Designing an antibody Fv against a bacterial PRC-barrel domain-containing protein

The target is a bacterial PRC-barrel domain-containing protein, whose residues carry no prefix: MRISDLREKEVINCRDCKRLGYVCDIEFDICTGCITHIIVPGPCKIFGILGRDQEYVISCCHIKQIGPDIILVDVDAEKCLVKCE

The starting Fv, with heavy (H:) and light (L:) chains each numbered sequentially: VH: EVHLVESGGGLVQPGRSLRLSCAASGFTFDIYRYHWVRQAPGKGLEWVSDIRGDGGSTGYADSVKGRFTVSRDNAKNSLYLQMNSLRGEDTAIYYCAKREQIPGAPGVHVIAVWGQGTTVTVSS VL: DIQMTQSPILLSASVGDRVTITCRASQSINNELNWYQQRTNGSPRLLIYAASNLASGVPSRFSGSGSGTDFTLTINSLQPDDEADYYCQQDYTSSGVTFGAGTRLEIK

A model of the two together, with the target as the first chain:
């Protein structure tokens, strides 16, 4: 599987049955080569002219299944929101 | 660097109302929740209520639902807990607490900042 | 509601001892559990987040483990300043969190 393949997958949260969006990035530990998190763009704000967007940072330990078209996760989506750098 | 200071506690008769305030210092424009947590004398911690940093969502414990209202005034950097129809079992120290992102742990936030508490005594 | 059962209720130990406090959730909460310390007349202080991660400024003699329903806080080489009440807290949701009933740790 390539990183570009992940970007084609929609993240679905089974805890609240909501679609979080598509993977846009990953975090990994370069020493171990292990992916540690997947990154999904957060809710779009109309006032993005002034501020930074938010993103979901989801630990891989909360991924339940990776399918051909979806990634199933079990999170509280609010807990995963962070401000973009 | 966020500091929380609770105020508004006191002695009040059952059935009356009281409003607690929590002043936050150290400028923090973020999305993380503020929580009210109480502790009855000699007892453990009990979650009471919370509110999102943008004010868009609130939560209440069943024991206080319909009687307590949490609110936030971002211009004053303050959190409020309006407590109506007070009962003896509401006697406790009330803490204001805030979720913060953990330094060095991207995408992780937890209840990490606590005030010193304000005491509410509901007694005849 | 997610109930948190904490044991023991009271723990008495000596300086230098290794002590263990356990916490059980009424349902799986993955690793979404935190540990807090509260000294007499003090506010709660975060010790461990996400079951096993040490919070900033917390001594390395504190450690946490567990996943699912069963969680453990361990203090290696107990110090006098560790005399306190200890609480687990489920963090499965950002709203509606639940605390255990607490464990009082007394130093002999």
């Amino acid at each position: 599987m390539r990183i570009s393949d992940l970007r084609e997958k929609e993240v679905i949260n089974c805890r609240d049955c909501k679609r979080l969006g598509y993977v846009c990035d990953i975090e990994f530990d370069i020493c171990t080569g292990c992916i540690t998190h997947i990154i999904v763009p957060g809710p779009c704000k109309i006032f993005g002219i002034l501020g930074r967007d938010q993103e979901y940072v989801i630990s891989c330990c909360h991924i339940k299944q990776i399918g051909p078209d979806i990634i199933l996760v079990d999170v509280d989506a609010e807990k995963c929101l962070v401000k973009c750098e | 660097e966020v500091h929380l200071v609770e105020s508004g506690g006191g002695l009040v008769q059952p059935g009356r109302s009281l409003r607690l305030s929590c002043a936050a210092s150290g400028f923090t424009f973020d999305i993380y929740r503020y929580h009210w947590v109480r502790q009855a004398p000699g007892k453990g911690l009990e979650w009471v209520s919370d509110i999102r940093g943008d004010g868009g969502s609130t939560g209440y414990a069943d024991s206080v639902k319909g009687r307590f209202t949490v609110s936030r005034d971002n211009a004053k950097n303050s959190l409020y807990l309006q407590m109506n129809s007070l009962r003896g079992e509401d006697t406790a120290i009330y803490y204001c607490a805030k979720r913060e992102q953990i330094p060095g742990a991207p995408g992780v936030h937890v209840i990490a900042v606590w005030g010193q508490g304000t005491t509410v005594t509901v007694s005849s | 509601d997610i109930q948190m059962t904490q044991s023991p209720i009271l723990l008495s130990a000596s300086v230098g001892d290794r002590v263990t406090i356990t916490c059980r959730a009424s349902q799986s909460i993955n690793n979404e559990l935190n540990w807090y310390q509260q000294r007499t007349n003090g506010s709660p202080r975060l010790l461990i987040y996400a079951a096993s991660n040490l919070a900033s400024g917390v001594p390395s003699r504190f450690s946490g483990s567990g996943s699912g329903t069963d969680f453990t806080l361990t203090i290696n080489s107990l110090q006098p300043d560790d005399e306190a009440d200890y609480y687990c807290q489920q963090d499965y949701t950002s709203s509606g969190v639940t605390f255990g009933a607490g464990t009082r740790l007394e130093i002999k």

All structures and binding outcomes here are computed predictions, not measurements.

1. Problem: L:Y92, in CDR-L3, rests against target R15 and hydrogen-bonds to it through its backbone. What does L:Y92M do? Solution: It brings a large predicted loss, and the starting design remains the running best. The variant cannot be placed reliably on the target. Perhaps flexible methionine is a poor substitute for a flat ring beside arginine.

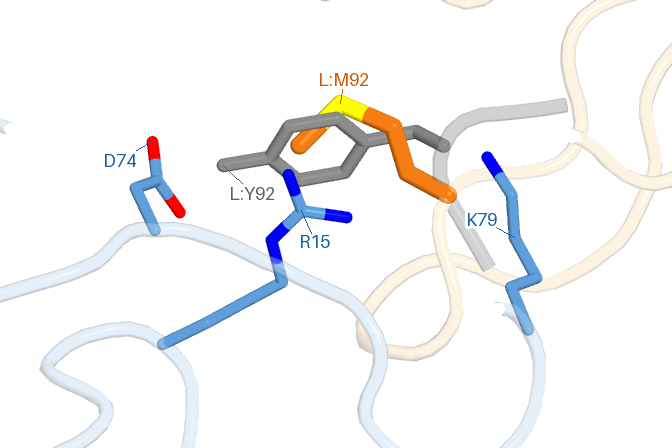
L:Y92M overlaid on the earlier pose, with the old side chain gray, the new one orange and target R15, D74 and K79 blue. Dashes in these pictures mark polar contacts in a single prediction; the text follows the consensus of the predictions, so the two can differ.

2. Problem: H:F29 in CDR-H1 grazes K83, and L:N30 in CDR-L1 hydrogen-bonds to D74. How does H:F29D + L:N30I fare? Solution: It is predicted to bind better and becomes the running best. H:D29 forms a salt bridge with K83, and L:I30 packs against H62 and D74. Salt bridges also appear from H:R52 to E78 and L:D91 to K79. Charge pairing and packing may both contribute.

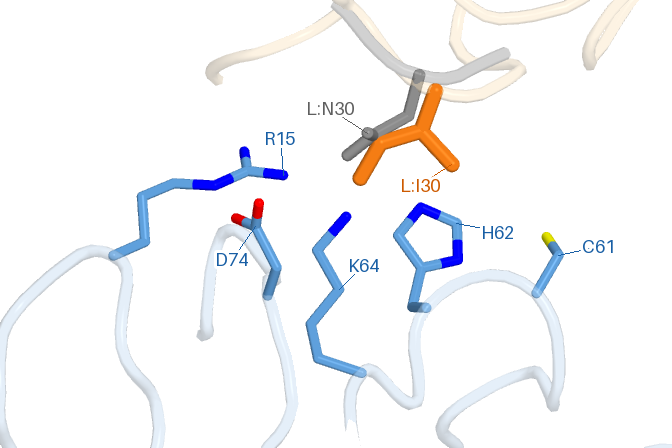
L:N30I beside target H62 and D74.

3. Problem: H:Y32 in CDR-H1 brushes L81 and V82, while L:S94 in CDR-L3 hydrogen-bonds to E78 and, through its backbone, D76. What follows from H:Y32I + L:S94G? Solution: The pair is predicted to be tolerated, without a gain, and is not kept. H:I32 makes no lasting contact and L:G94 only skims D76. New packing, including H:P106 against V57, may offset the lost bonds.

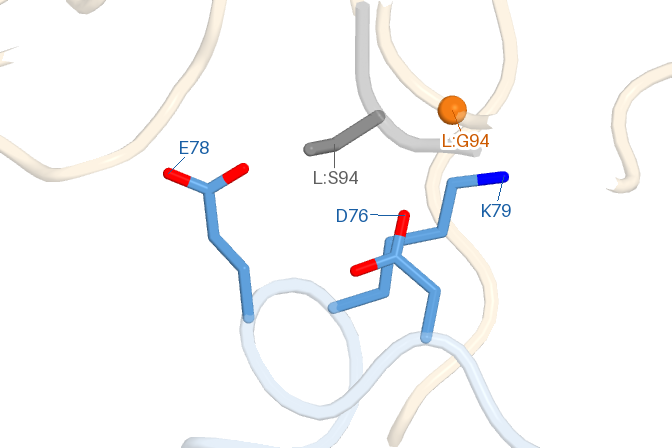
L:S94G with target D76, E78 and K79.

4. Problem: What if H:Y32K puts a positive charge where tyrosine brushes L81 and V82? Solution: The prediction is about level, so the running best stands. Lysine finds no stable partner, suggesting that this side chain matters little here, although the H:D29 and H:R52 salt bridges drop out.

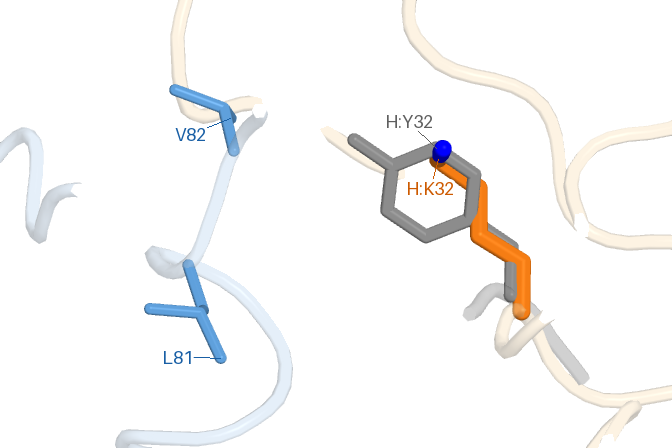
H:Y32K near target L81 and V82.

5. Problem: L:N31 grazes C61 and H62, L:Y92 engages R15 and D74, and L:S94 bonds to D76 and E78. Where does L:N31S + L:Y92W + L:S94T land? Solution: It comes out behind in the prediction and is dropped. L:S31 sits free, L:W92 keeps R15 and reaches H62 but lacks the D74 bond, and L:T94 lacks the E78 bond. Extra bulk in CDR-L3 may be responsible, but no mutation is isolated.

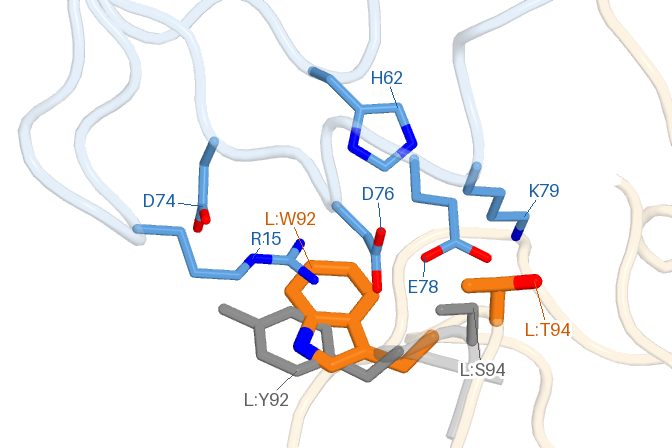
L:Y92W + L:S94T among target R15, H62, D76 and E78.

6. Problem: In CDR-L1, L:I29 has no regular target partner, L:I30 lies against H62 and D74, and L:N31 skims C61 and H62. What comes of L:I29V + L:I30R + L:N31D? Solution: It is predicted to weaken binding and is set aside. Of the three, only L:R30 engages, bonding to H62 and the D74 backbone, while L:E32 loses H62. The new arginine lies near R15, so repulsion may outweigh its bonds.

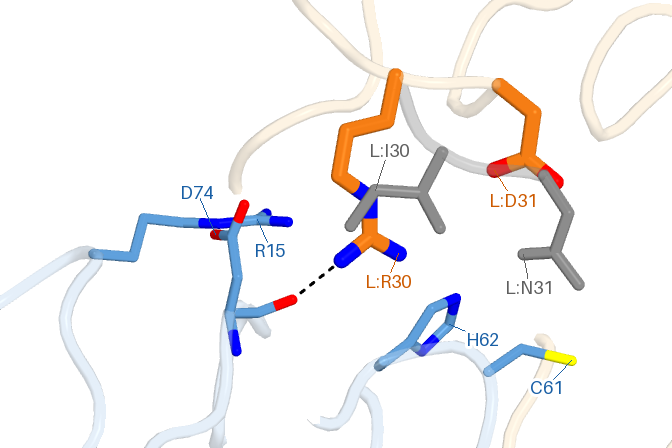
L:I30R + L:N31D with target R15, C61, H62 and D74.

7. Problem: H:R33 in CDR-H1 lies along E78 and forms a salt bridge with it. What is the effect of H:R33N? Solution: The predicted loss is large, and arginine stays. Asparagine makes no sustained contact, and the salt bridges from H:D29 to K83 and L:E32 to K79 vanish too. A short, neutral side chain probably cannot hold E78.

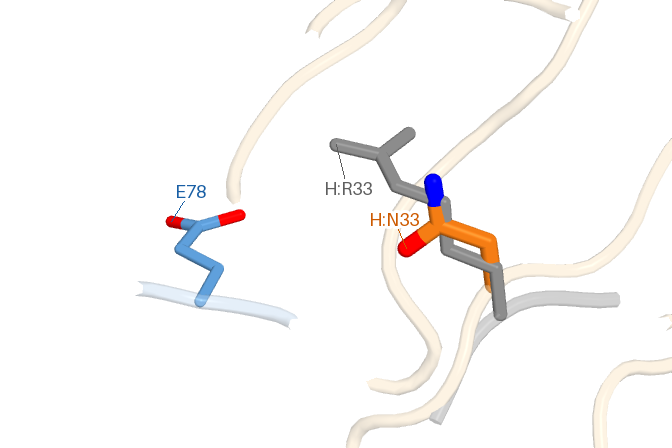
H:R33N and target E78.

8. Problem: L:E32 in CDR-L1 forms salt bridges with R15 and K79, and both packs against and hydrogen-bonds to H62. What happens when L:E32D shortens it? Solution: The variant comes out ahead in the prediction and is the new running best. L:D32 keeps the H62 bond and K79 bridge but gives up R15. The shorter acid may fit more easily, though the contacts alone do not explain the gain.

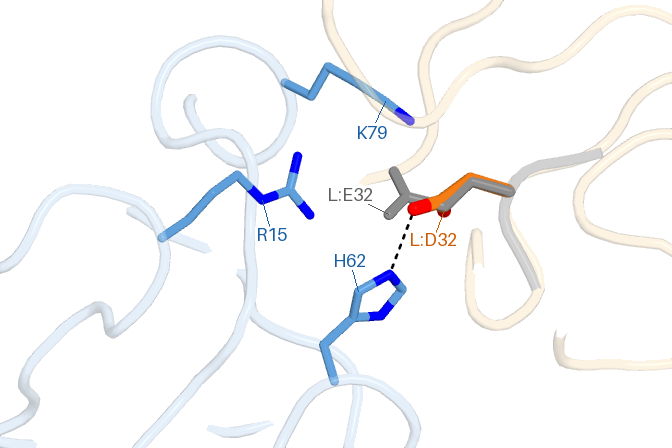
L:E32D among target R15, H62 and K79.

9. Problem: H:I31 in CDR-H1 lightly touches Q54 and L81, L:Y92 engages R15 and D74, and L:S94 bonds to D76 and E78. How does H:I31R + L:Y92I + L:S94K compare? Solution: It is predicted to bind far worse and is discarded. No dependable pose emerges. Removing the ring at L:92 or crowding L:94 could each be to blame.

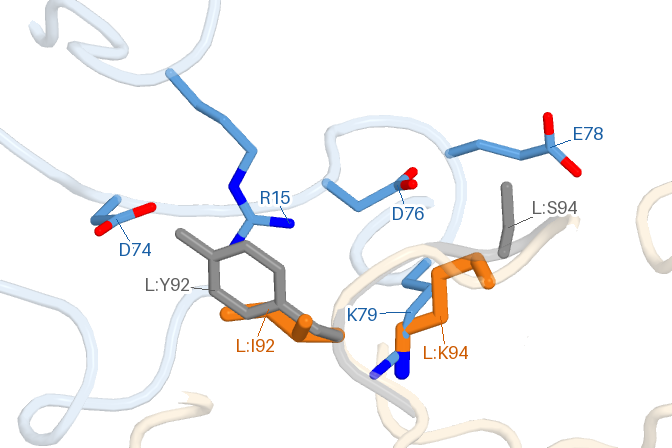
L:Y92I + L:S94K overlaid on the earlier pose, near target R15, D76 and E78.

10. Problem: L:I30 now packs against C61, H62 and D74, with L:N31 grazing the first two. What does L:I30R + L:N31D do alongside L:D32? Solution: A predicted loss leaves the running best unchanged. L:R30 bonds to the D74 backbone but again approaches R15, and L:D32 loses its H62 bond. Repulsion remains plausible, and the loss occurs without L:I29V.

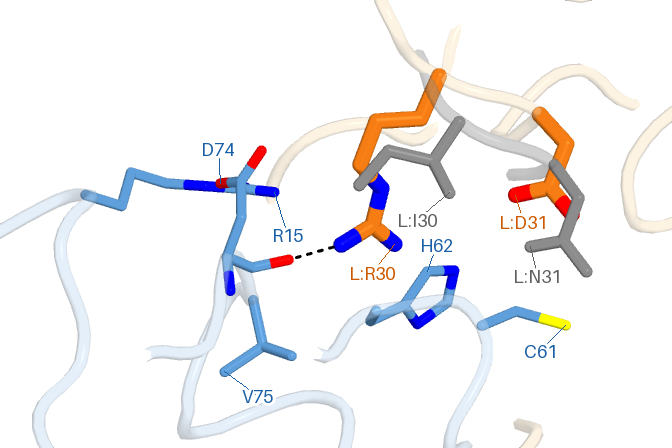
L:I30R + L:N31D beside target R15, H62 and D74.

11. Problem: L:D91 in CDR-L3 holds K79 by a salt bridge and a backbone hydrogen bond. H:Y32 brushes L81 and V82, and L:T93 skims R15, D76 and K79. What about H:Y32Q + L:D91K + L:T93L? Solution: The set is predicted to be severely damaging and is not kept. Its placement is too uncertain to show contacts, but reversing the charge that faces K79 is a likely cause.

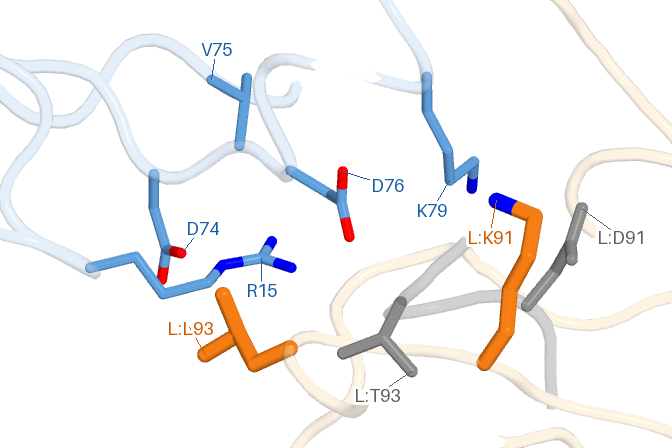
L:D91K + L:T93L overlaid on the earlier pose, with target R15, D76 and K79.

12. Problem: H:R52 in CDR-H2 leans on E78, L:N31 grazes C61 and H62, and L:S94 bonds to D76 and E78. What does H:R52A + L:N31F + L:S94Y yield? Solution: It falls far behind in the prediction and is dropped. The complex has no trustworthy arrangement. Removing an arginine and adding a bulky ring may both disturb the hold on E78.

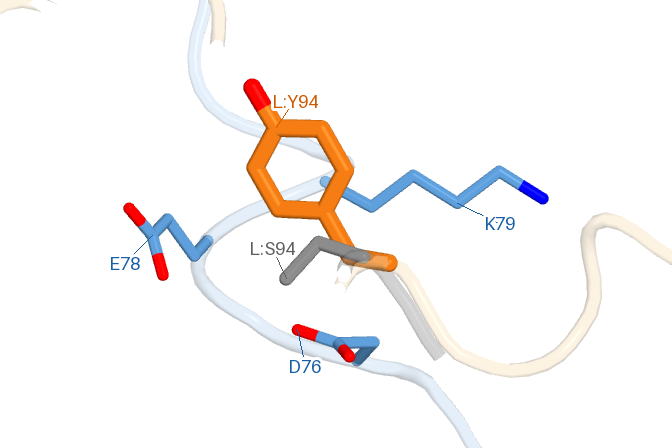
L:S94Y with target D76, E78 and K79.

13. Problem: L:T93 makes only glancing contact with R15, D76 and K79. What does removing a methyl group by L:T93S change? Solution: Predicted binding is much the same, and the running best keeps threonine. Serine skims the same residues, so the methyl group seems dispensable, although L:S94 loses its side-chain bond to D76.

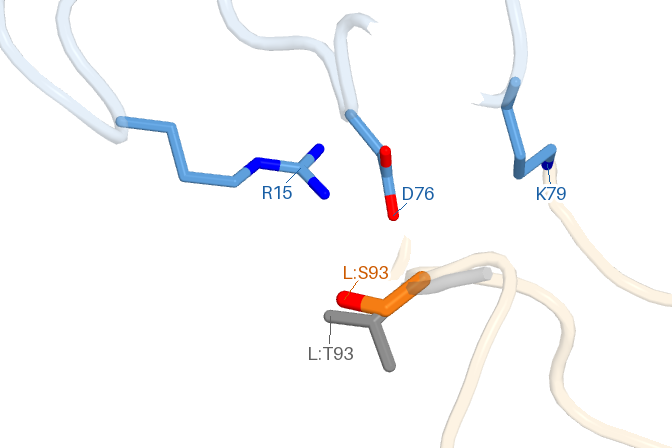
L:T93S near target R15, D76 and K79.

14. Problem: H:G107 in CDR-H3 brushes V57, K79 and V82, L:I30 covers C61, H62 and D74, and L:S94 bonds to D76 and E78. How does H:G107I + L:I30M + L:S94E turn out? Solution: It is predicted to weaken binding greatly and is left behind. No reliable pose results. Glutamate beside two target acids may be repelled, and isoleucine may not fit where glycine sits.

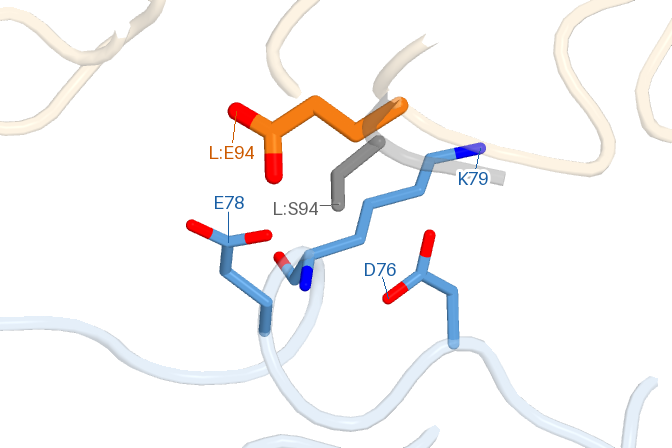
L:S94E beside target D76, E78 and K79.

15. Problem: H:R33 both packs against E78 and pairs with its charge. What happens with H:R33K? Solution: Lysine is predicted to bind worse, so arginine is retained. The salt bridge survives but the packing goes, as do the L:D32 bridge to K79 and the L:S94 bonds to D76. The loss is milder than with asparagine, suggesting that both charge and arginine's broad, flat end matter.

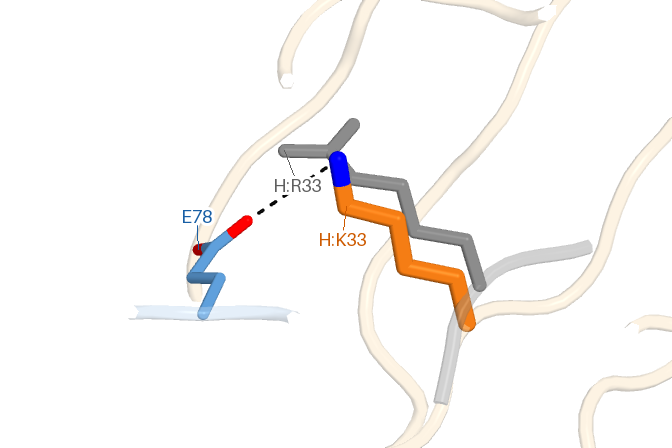
H:R33K and target E78.

16. Problem: H:I31 grazes Q54 and L81, while L:A55 in CDR-L2 has no regular partner. H:H109 in CDR-H3 bonds to the E78 and K79 backbone and rests on K79. What results from H:I31D + H:H109Q + L:A55Q? Solution: A predicted gain makes this the running best. H:D31 and L:Q55 make no lasting contact, H:Q109 only skims E78 and K79, and H:D29 adds a backbone hydrogen bond to K83. These contacts do not clearly explain the gain.

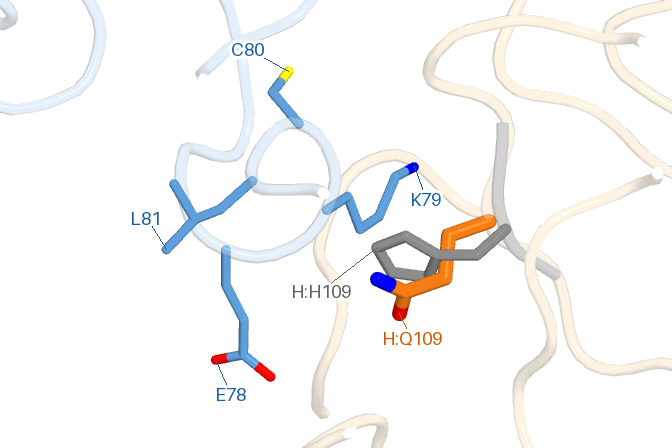
H:H109Q with target E78, K79, C80 and L81.

17. Problem: H:A105 in CDR-H3 has no stable contact, L:Y92 engages R15 and D74, and L:T93 skims R15, D76 and K79. Where does H:A105R + L:Y92F + L:T93S come out? Solution: It is predicted to strengthen binding and becomes the running best. H:R105 lightly touches acidic E27 and E85, L:F92 keeps R15 without the D74 bond, and L:S93 stays peripheral. H:Y32 and H:Q101 gain bonds to the K83 backbone. Charge attraction may help, and the hydroxyl at L:92 appears unnecessary, but credit cannot be divided.

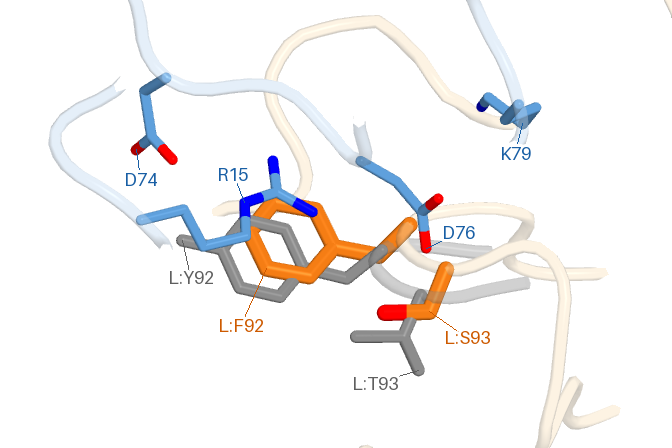
L:Y92F + L:T93S among target R15, D74, D76 and K79.

18. Problem: In CDR-H3, H:P106 nestles against E27, H37 and V57, and H:G107 brushes V57 and V82. L:F92 lies on R15. What does H:P106F + H:G107L + L:F92A do? Solution: The variant is predicted to bind far worse, and the running best stands. It cannot be positioned with confidence. Replacing proline and glycine may reshape the loop, while alanine removes the ring beside R15.

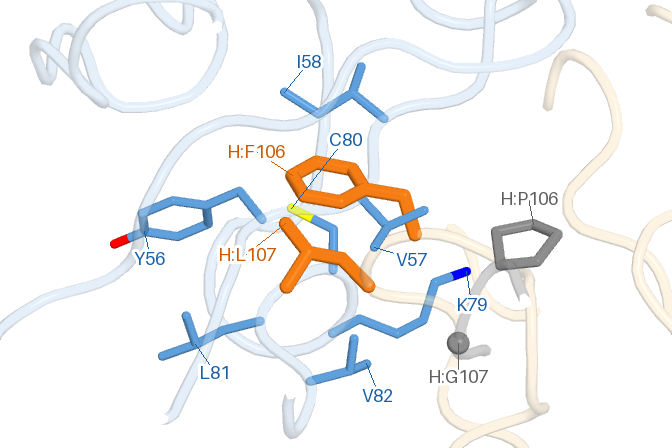
H:P106F + H:G107L overlaid on the earlier pose, near target V57, K79 and V82.

The best design overall is variant 17, predicted to bind far better than the start, with a confidently modelled interface. It carries H:F29D + H:I31D + H:A105R + H:H109Q + L:N30I + L:E32D + L:A55Q + L:Y92F + L:T93S.

Its sequence: VH: EVHLVESGGGLVQPGRSLRLSCAASGFTDDDYRYHWVRQAPGKGLEWVSDIRGDGGSTGYADSVKGRFTVSRDNAKNSLYLQMNSLRGEDTAIYYCAKREQIPGRPGVQVIAVWGQGTTVTVSS VL: DIQMTQSPILLSASVGDRVTITCRASQSIINDLNWYQQRTNGSPRLLIYAASNLQSGVPSRFSGSGSGTDFTLTINSLQPDDEADYYCQQDFSSSGVTFGAGTRLEIK

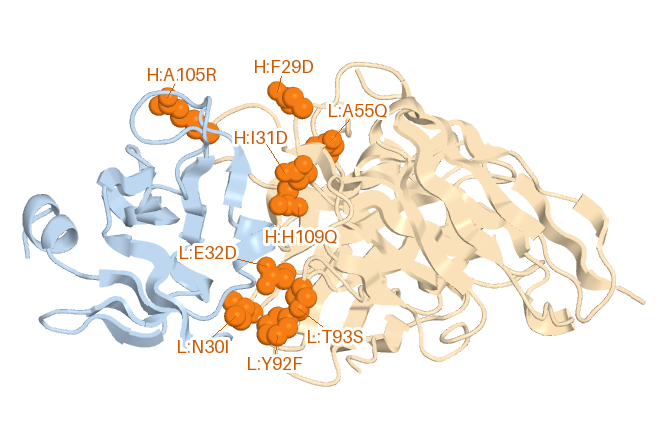
The final complex, with the target pale blue, the binder pale orange and side chains that differ from the start as orange spheres.

What does this target want from a binder? The predictions favor complementary charges along E78, K79 and K83. Arginines at H:33 and H:52 meet E78, and aspartates meet K79 from L:32 and L:91 and K83 from H:29. Single mutations support arginine at H:33 and aspartate at L:32 most directly.

Around these, the predictions favor phenylalanine or tyrosine at L:92 against R15, isoleucine at L:30 against C61, H62 and D74, and a small residue such as serine at L:94 beside D76 and E78. In the final model, CDR-H3 adds packing from H:P106, a backbone bond from H:G104 to E85, and bonds from H:Q101 and H:Q109 to the target backbone.

The predictions argue against replacing H:R33 or removing the ring at L:92. With less certainty, because these mutations come in combinations, they also disfavor positive charge at L:30 or L:91, large or charged residues at L:94, and bulky replacements for H:P106 and H:G107.